Nanobody design against a gammaproteobacterial carrier domain

The target was a carrier domain-containing protein from Gammaproteobacteria, possibly a single domain of a longer chain. Its site was a mostly helical surface where hydrophobic side chains lay among acidic ones. Every structure and outcome here was computed from modeled complexes, and none was measured.

Target sequence: MTILMKVSEIIRDVLDEELDITMGTSASDAEDWDSLANIQIIDAIEKEFDINLSIKDIDVLNKAGNVGATIDLIRYRMTS

Starting nanobody: QVQLVESGGSLVQPGGSLRLSCAASGRTSDILIIGWFRQAPGKEREFVAAIYWKGGITNYADSAKGRFTLSRDNTKNTVYLQMNSLKPDDTAVYYCAALLRGGSYRRRHGFDYWGQGTQVTVSS

Co-folded model of the target and the binder:
């Protein structure tokens, strides 16, 4: 299962929505994707990929985040 | 197991300020988010504000923005809600609640643990 497929399942589960997710998808594309939901998504990502995201990593995703940027950060932390 | 105890609710005049406290105990390392909710008589419980337990990230309901501030004391397992410019519409029982890490995200609709509440009354 690809990283995009795993991240997409996490997002759908947290939002409880059948959202179509692409690399360009961001929080502005979903009504319920507020900062609280984003914290839950990030926690689920840390658990799924066995990685640790810093407060700085989370802040970067909150400001510039789309699914593609999230996946890039996941890959970076998996190899660090 | 997490226990939450709110304090600081009282009677204040319109325009006044209060600081509410939410003291967490038990397995506090499992906490992801602390939220504040309120319920006025005859109304549904509504979201007020939330803070990421690790700090640096907050979220406020529109009714709270600019007037209420969340903070966490690094040396204590306590979250504070500073409420300024209080209005009669802010009259409610205020609850803190904890959302835990590592749970099932498939049905994430509510917080896992709740305090018993603290009464805030803003009388004109």

Residues were numbered sequentially along each chain, without an antibody numbering scheme. The starting nanobody was the first lead, and all swaps were on the binder.

Step 1. In p.Ile57Asn/p.Tyr105Gln/p.Arg108Pro, the original CDR2 Ile57 lay against target Ile39 and Ile58. In CDR3, Tyr105 covered target Val14, Asp43 and Ala44, hydrogen bonding to Asp43, while Arg108 grazed target Gln40. The variant was predicted to bind far less avidly than the current lead. No reliable pose emerged; lost hydrophobic contact or a backbone restricted by proline may have contributed.

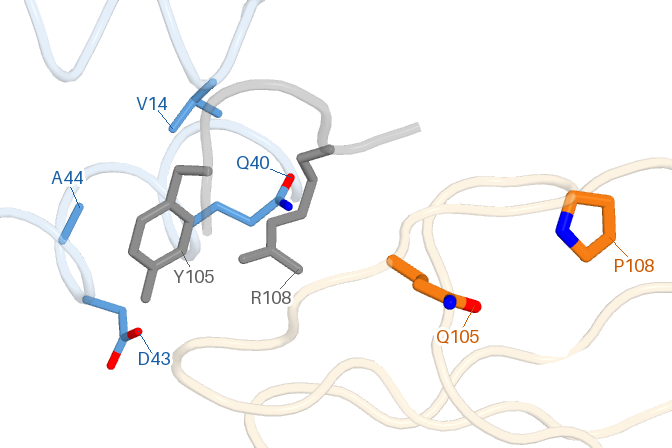
Overlay of p.Tyr105Gln/p.Arg108Pro on the earlier pose near target Val14, Gln40 and Asp43, with old side chains gray, new ones orange and target residues blue. Throughout, dashed lines are the polar contacts of just the one model drawn; only those that persist from model to model count as bonds in the text.

Step 2. The swaps p.Tyr52Gln/p.Tyr105Ser replaced CDR2 Tyr52, which rested on target Ile39 and Ile58, and Tyr105, over target Val14, Asp43 and Ala44. The variant was modeled as about as good a binder as the current lead, which stayed. Gln52 kept Ile39, and Ser105 had no lasting contact. In a shifted pose, binder Arg106 formed salt bridges with target Asp13 and Glu48 and a backbone hydrogen bond with Val14, perhaps compensating.

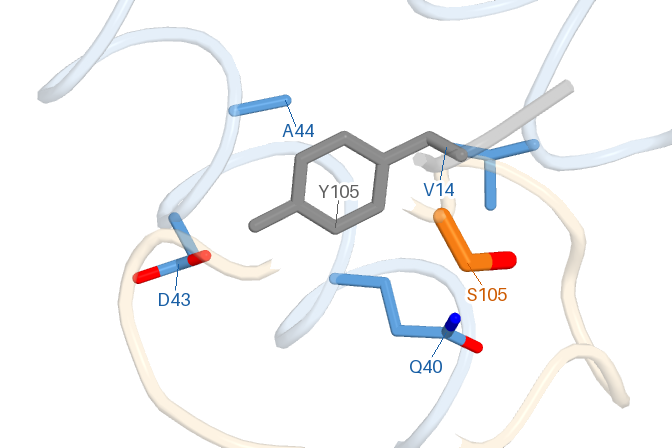
The swap p.Tyr105Ser beside target Val14, Asp43 and Ala44.

Step 3. Before p.Ile33Leu/p.Arg101Thr/p.His109Arg, CDR1 Ile33 touched target Leu36 and Ile39. In CDR3, Arg101 formed salt bridges with target Asp43 and Glu46, and His109 had no stable partner. By the model's reckoning, the variant roughly matched the current lead, which was kept. Leu33 preserved the hydrophobic contacts, Thr101 only brushed target Asp43 and Lys47, and Arg109 brushed target Asp16. The salt bridges seemed dispensable here.

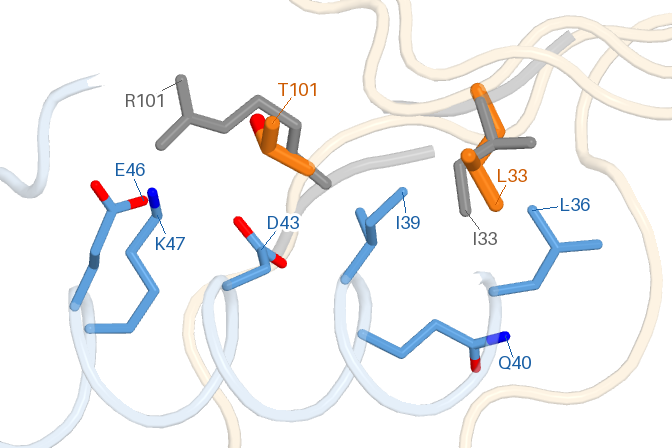
The swaps p.Ile33Leu/p.Arg101Thr with target Leu36, Ile39, Asp43 and Glu46.

Step 4. The entry p.Ile33Phe/p.Gly55Ser/p.Leu99Phe altered Ile33, on target Leu36 and Ile39; CDR2 Gly55, just reaching target Ile55; and CDR3 Leu99, on target Gln40. Its predicted effect was strongly unfavorable for binding, and the current lead stood. The complex could not be modeled with confidence. The added rings may have crowded the target helix.

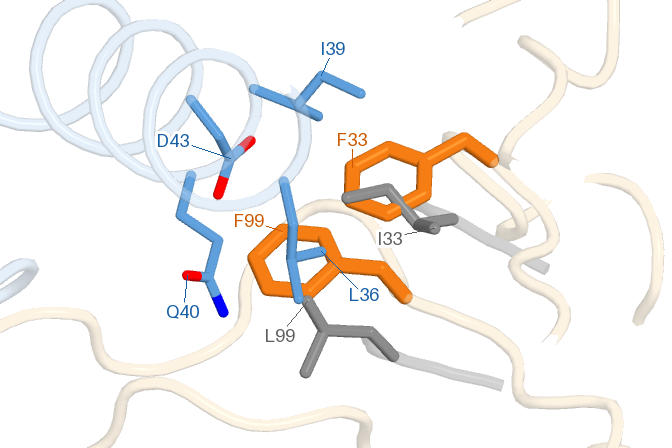
The swaps p.Ile33Phe/p.Leu99Phe near target Leu36, Ile39 and Gln40.

Step 5. Within CDR3, p.Leu100Pro/p.Ser104Val/p.Tyr105Lys replaced Leu100 and Ser104, neither in lasting contact, and Tyr105, over target Val14, Asp43 and Ala44. This binder was expected to bind more avidly than the current lead, and succeeded it. Pro100 and Val104 had no steady partners, and Lys105 merely skimmed target Asp13 and Val14. The contacts did not explain the gain; a stiffer loop or more positive charge was a possibility.

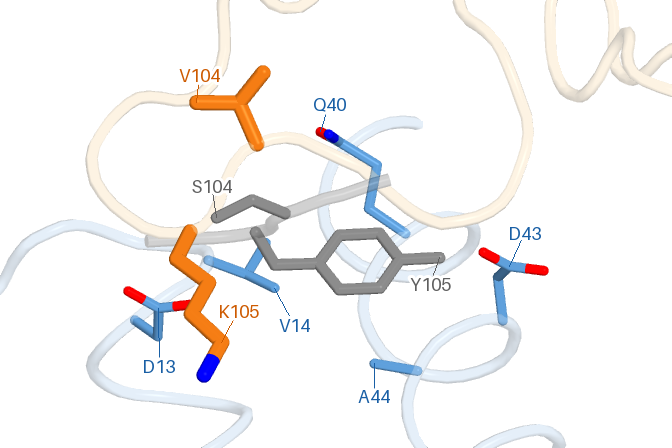
The swaps p.Ser104Val/p.Tyr105Lys near target Asp13, Val14 and Asp43.

Step 6. The pair p.Arg106Asn/p.Arg107Phe replaced CDR3 arginines that lightly touched target Asp16, with Arg106 also near target Asp13. The variant was computed to be a worse binder than the current lead and was dropped. Asn106 hydrogen bonded to the backbone of target Val14. Phe107 settled on target Leu36, Ala37 and Gln40, its backbone bonding to Gln40. These added contacts left the decline unexplained, though reduced attraction to the acidic target was possible.

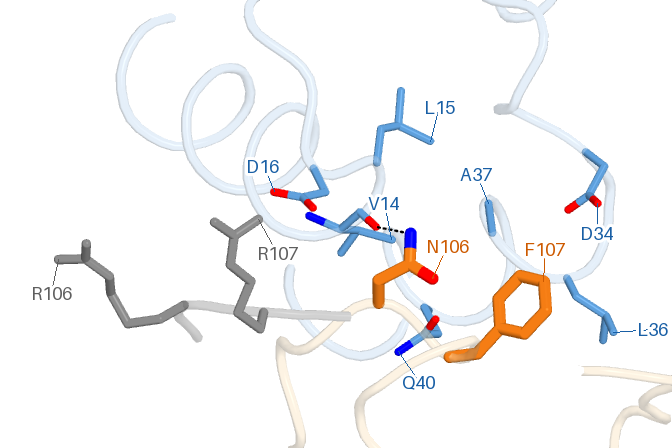
The swaps p.Arg106Asn/p.Arg107Phe near target Val14, Asp16, Leu36 and Ala37, with the old binder overlaid on the new pose.

Step 7. Ahead of p.Ile57Tyr/p.Arg108Trp, Ile57 rested on target Ile39, and Arg108 grazed target Val14 and Gln40. The model rated the variant about level with the current lead, which remained. Tyr57 spread over target Ser35, Ile39, Ile58 and Asn62, hydrogen bonding to target Asp59 and Asn62, while Trp108 found no stable partner. Binder Ile33 lost target Ile39 and binder Ala50 lost target Leu36, so gains and losses may have canceled.

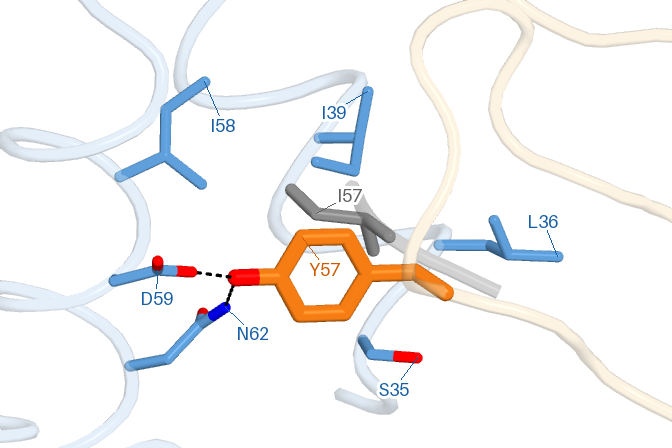
The swap p.Ile57Tyr among target Ser35, Ile39, Asp59 and Asn62.

Step 8. The CDR2 entry p.Ala50Ile/p.Tyr52Ile changed Ala50, against target Leu36, and Tyr52, against target Ile39, Ile55 and Ile58. The computed effect on binding was highly unfavorable, leaving the current lead in place. No dependable pose was found. Isoleucine may have been too bulky at 50, or a poor substitute for the flat ring at 52.

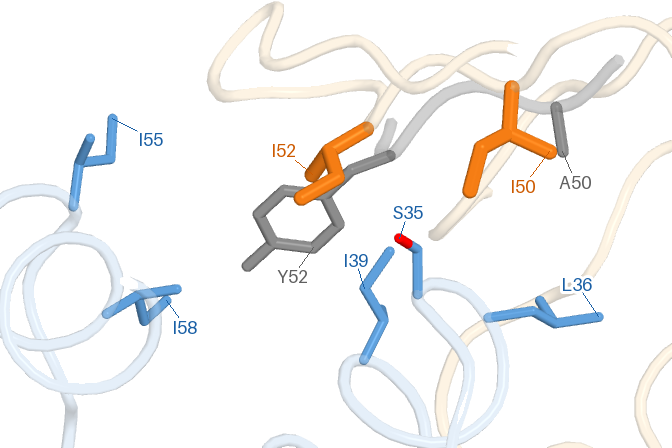
The swaps p.Ala50Ile/p.Tyr52Ile facing target Leu36, Ile39, Ile55 and Ile58.

Step 9. With p.Gly103Ser/p.Arg107Phe, the outgoing CDR3 residues had only faint contacts: Gly103 with target Asp43, and Arg107 with target Asp16. The variant was predicted to bind far more avidly than the current lead and took its place. The backbone of Ser103 hydrogen bonded to target Gln40, and Phe107 covered target Leu36 and Ala37. The pose moved, letting binder Val104 pack against target Val14 and bond with it backbone to backbone. Binder Ile57 gained target Leu36, while binder Leu32 and Ile33 left target Ile39. Since Phe107 had also appeared in step 6, the benefit probably depended on its neighbors.

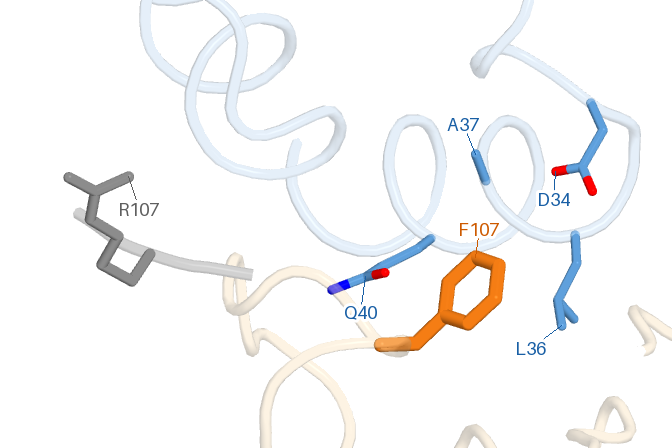
The swap p.Arg107Phe by target Leu36, Ala37 and Gln40, with the old binder overlaid on the new pose.

Step 10. In p.Tyr52Lys/p.Val104Ile, the outgoing Tyr52 lay on target Ile39, while Val104 nestled among target Ile10, Asp13 and Val14, with a backbone bond to Val14. The variant was modeled as a much worse binder than the current lead and was discarded. Its pose was uncertain. Lysine may have suited the hydrophobic Ile39 poorly, or isoleucine overfilled the space at 104.

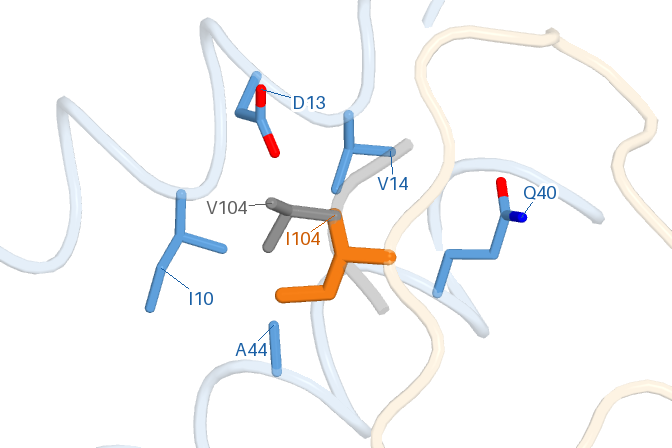
The swap p.Val104Ile beside target Ile10, Asp13 and Val14.

Step 11. The set p.Ile57Gly/p.Arg106Asp/p.Phe107Ser replaced Ile57, on target Ser35, Leu36 and Ile39; Arg106, along target Val14, Leu15 and Asp16 and salt-bridged to target Asp32; and Phe107, on target Leu36 and Ala37. By the model's reckoning, this was a far weaker binder than the current lead, which held. No credible complex resulted. The swaps plausibly uncovered Leu36 and set a negative charge against an acidic loop.

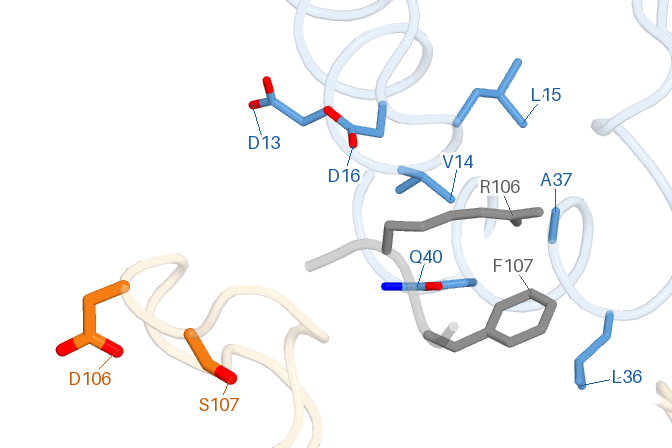
Overlay of p.Arg106Asp/p.Phe107Ser on the earlier pose near target Asp16, Leu36 and Ala37.

Step 12. Before p.Ile51Tyr/p.Gly102Trp/p.His109Arg, CDR2 Ile51 grazed target Leu36, the CDR3 Gly102 backbone bonded to target Asp43, and His109 touched and hydrogen bonded to target Asp16. The predicted effect was very unfavorable for binding, so the current lead continued. Trp102 leaned on target Lys47 without the Asp43 bond, and Tyr51 and Arg109 lacked steady contacts. The pose shifted and binder Ser103 lost its bond to target Gln40, suggesting that the loop had been pushed out of position.

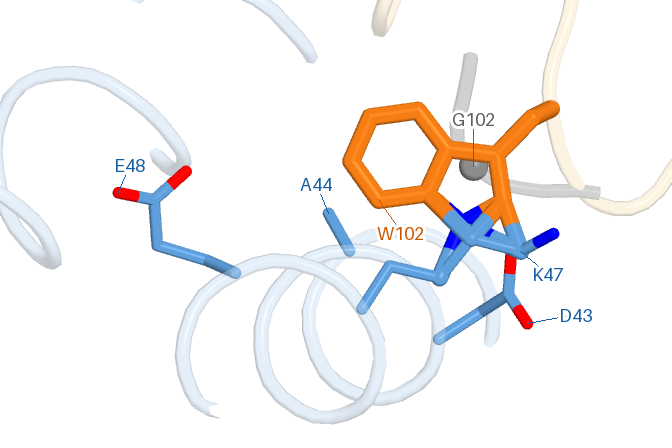
The swap p.Gly102Trp near target Asp43 and Lys47.

Step 13. The swaps p.Tyr52Ser/p.Phe107Arg removed the rings lying on target Ile39 and on target Leu36 and Ala37, respectively. The variant was expected to bind much less avidly than the current lead and was set aside. Ser52 scarcely reached Ile39. Arg107 formed a salt bridge with target Asp32 and a backbone bond to target Gln40, while binder Ile57 lost target Ser35 and Leu36. The polar gains apparently did not repay the lost packing.

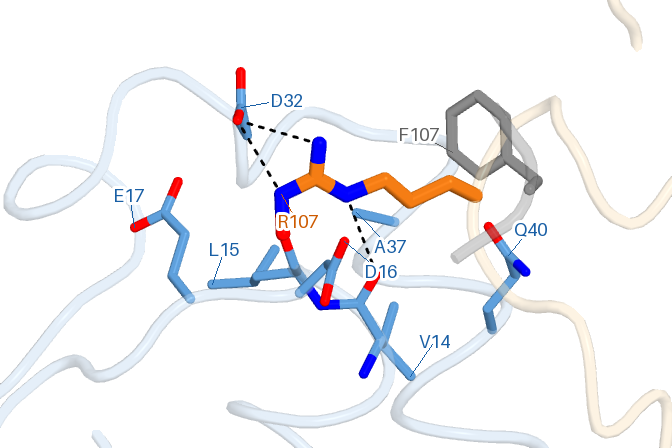
The swap p.Phe107Arg with target Asp32, Ala37 and Gln40.

Step 14. In p.Ile57Val/p.Arg106Asn, the outgoing Ile57 touched target Ser35, Leu36 and Ile39, and Arg106 ran along target Val14, Leu15 and Asp16, pairing with target Asp32. The variant was computed to be a better binder than the current lead and replaced it. Val57 kept the same partners. Asn106 gave up the salt bridge but hydrogen bonded to the backbone of Val14 and Leu15 and still touched Asp16. Given step 6, its short amide may have fitted only with Ser103 or Val57 present.

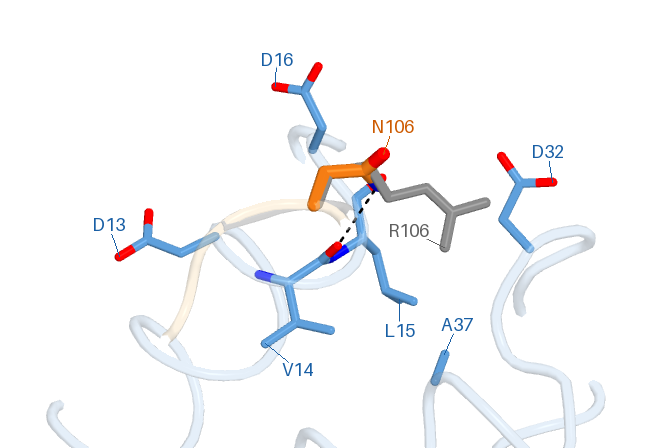
The swap p.Arg106Asn beside target Val14, Leu15, Asp16 and Asp32.

Step 15. The pair p.Leu99Tyr/p.Gly102Ile changed Leu99, against target Gln40, and Gly102, whose backbone bonded to target Asp43. The model judged the variant a far weaker binder than the current lead, which was retained. It yielded no trustworthy pose. Together with steps 4 and 12, this suggested little room at 99 or 102, although neither was changed alone.

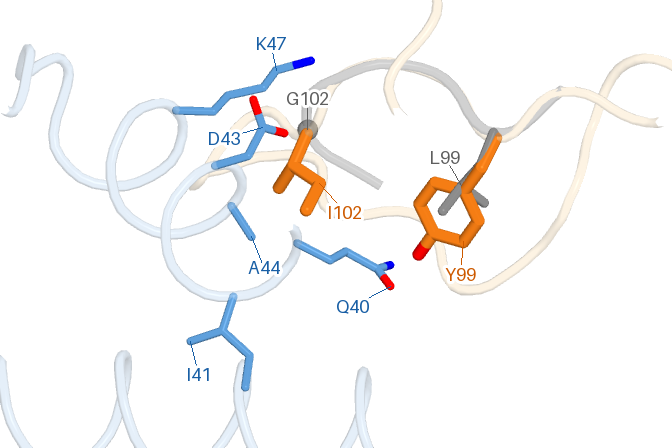
Overlay of p.Leu99Tyr/p.Gly102Ile on the earlier pose near target Gln40, Asp43 and Lys47.

Step 16. The entry p.Leu32Ala/p.Tyr52His altered CDR1 Leu32, on target Gln40 and Asp43, and Tyr52, on target Ile39. Its modeled effect on binding was strongly unfavorable, and the current lead stayed. His52 kept Ile39, but Ala32 only skimmed Asp43. Binder Leu99 lost target Gln40 as binder Ile33 reached it. Thinner packing along this helix was a likely cost.

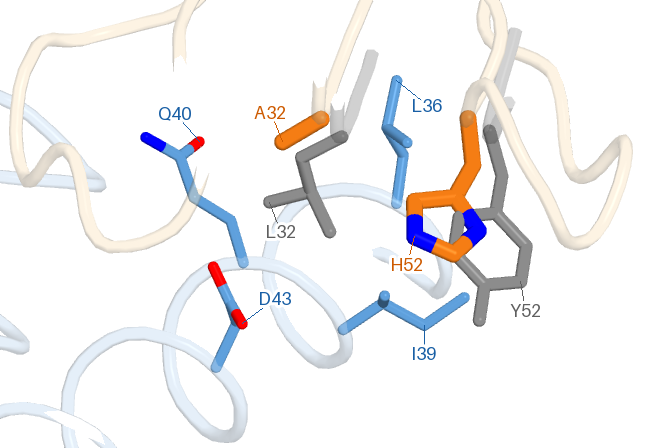
The swaps p.Leu32Ala/p.Tyr52His near target Ile39, Gln40 and Asp43.

Step 17. The set p.Tyr52Ser/p.Val57Ile/p.Asn106Arg replaced Tyr52, on target Ile39, and reversed step 14, removing Val57 from target Ser35, Leu36 and Ile39 and Asn106 from target Val14, Leu15 and Asp16. The variant was predicted to bind far less avidly than the current lead and was not kept. Ser52 only brushed Leu36 and Ile39, Ile57 kept its partners, and Arg106 paired with Asp16. Binder Val104 lost target Ile10, Asp13 and its backbone bond to Val14. The drop exceeded the gain in step 14, hinting that Ser52 added a cost of its own.

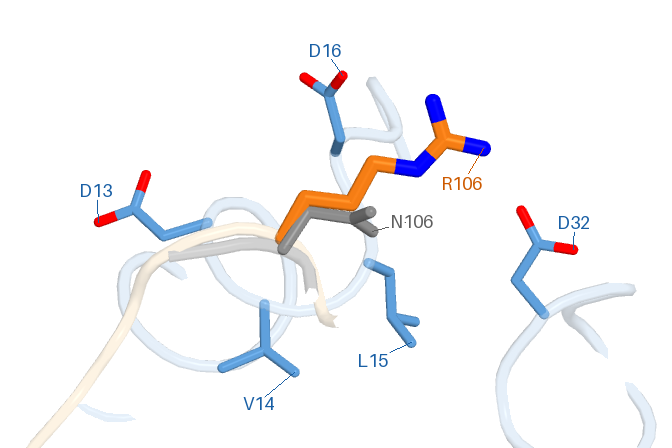
The swap p.Asn106Arg near target Val14, Leu15 and Asp16.

Step 18. Before p.Ile33Trp/p.Thr58Tyr, Ile33 rested on target Leu36, which CDR2 Thr58 just reached. The variant was modeled as a much worse binder than the current lead and was dropped. Trp33 covered target Ser35, Leu36 and Ile39 and hydrogen bonded to the Leu36 backbone, while Tyr58 grazed Ser35. Binder Val57 lost Ser35 and Leu36, and binder Val104 lost target Ile10, so the indole may have displaced its neighbors.

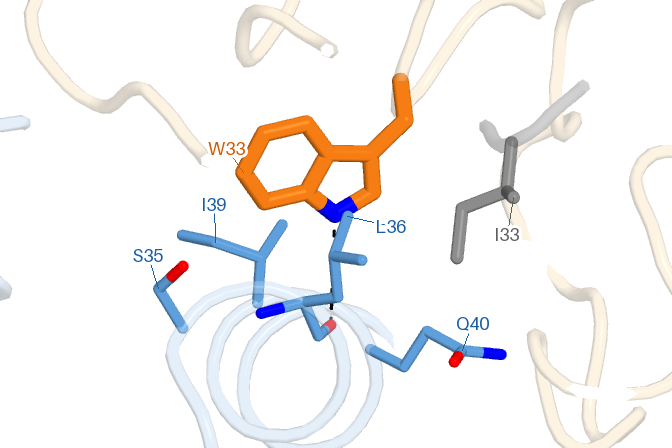
The swap p.Ile33Trp against target Ser35, Leu36 and Ile39.

The best design came from step 14 and carried p.Ile57Val/p.Leu100Pro/p.Gly103Ser/p.Ser104Val/p.Tyr105Lys/p.Arg106Asn/p.Arg107Phe. It was predicted to bind far better than the start, with a confidently modeled interface.

Final nanobody: QVQLVESGGSLVQPGGSLRLSCAASGRTSDILIIGWFRQAPGKEREFVAAIYWKGGVTNYADSAKGRFTLSRDNTKNTVYLQMNSLKPDDTAVYYCAALPRGSVKNFRHGFDYWGQGTQVTVSS

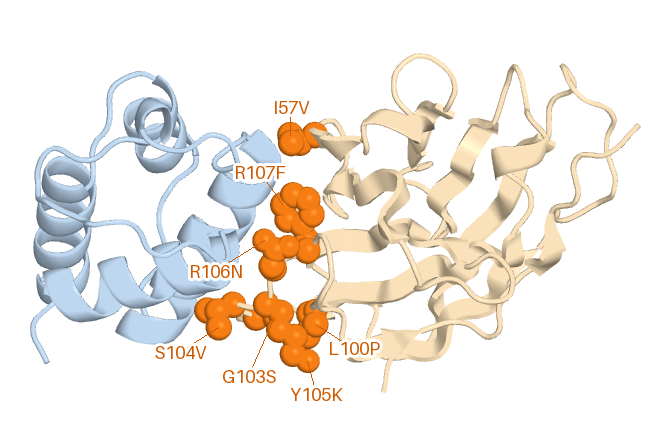
The whole final complex, with the target pale blue, the binder pale orange and side chains that differ from the start as orange spheres.

For this target, the predictions favored hydrophobic cover of target Leu36, Ala37 and Ile39, supplied by binder Ile33, Tyr52, Val57 and Phe107, with binder Leu32 and Leu99 against target Gln40. They also favored a closely fitted CDR3: glycine at 102 bonding to target Asp43, the backbones of Ser103 and Lys105 bonding to target Gln40, a compact valine at 104 beside target Ile10 and Val14, and, in that setting, asparagine at 106 reaching the target backbone. Binder Asn59, Arg101 and His109 met target Asp34, Asp43 and Asp16, respectively, but salt bridges alone were a poor guide to the outcomes.

The predictions disfavored variants with aromatic rings at binder 33 or 99, bulk at 102, aspartate at 106, or loss of Phe107 once it was seated. Replacing Tyr52 was tolerated only as glutamine, in a shifted early pose. Because swaps always came in groups, these preferences remained inferences about combinations.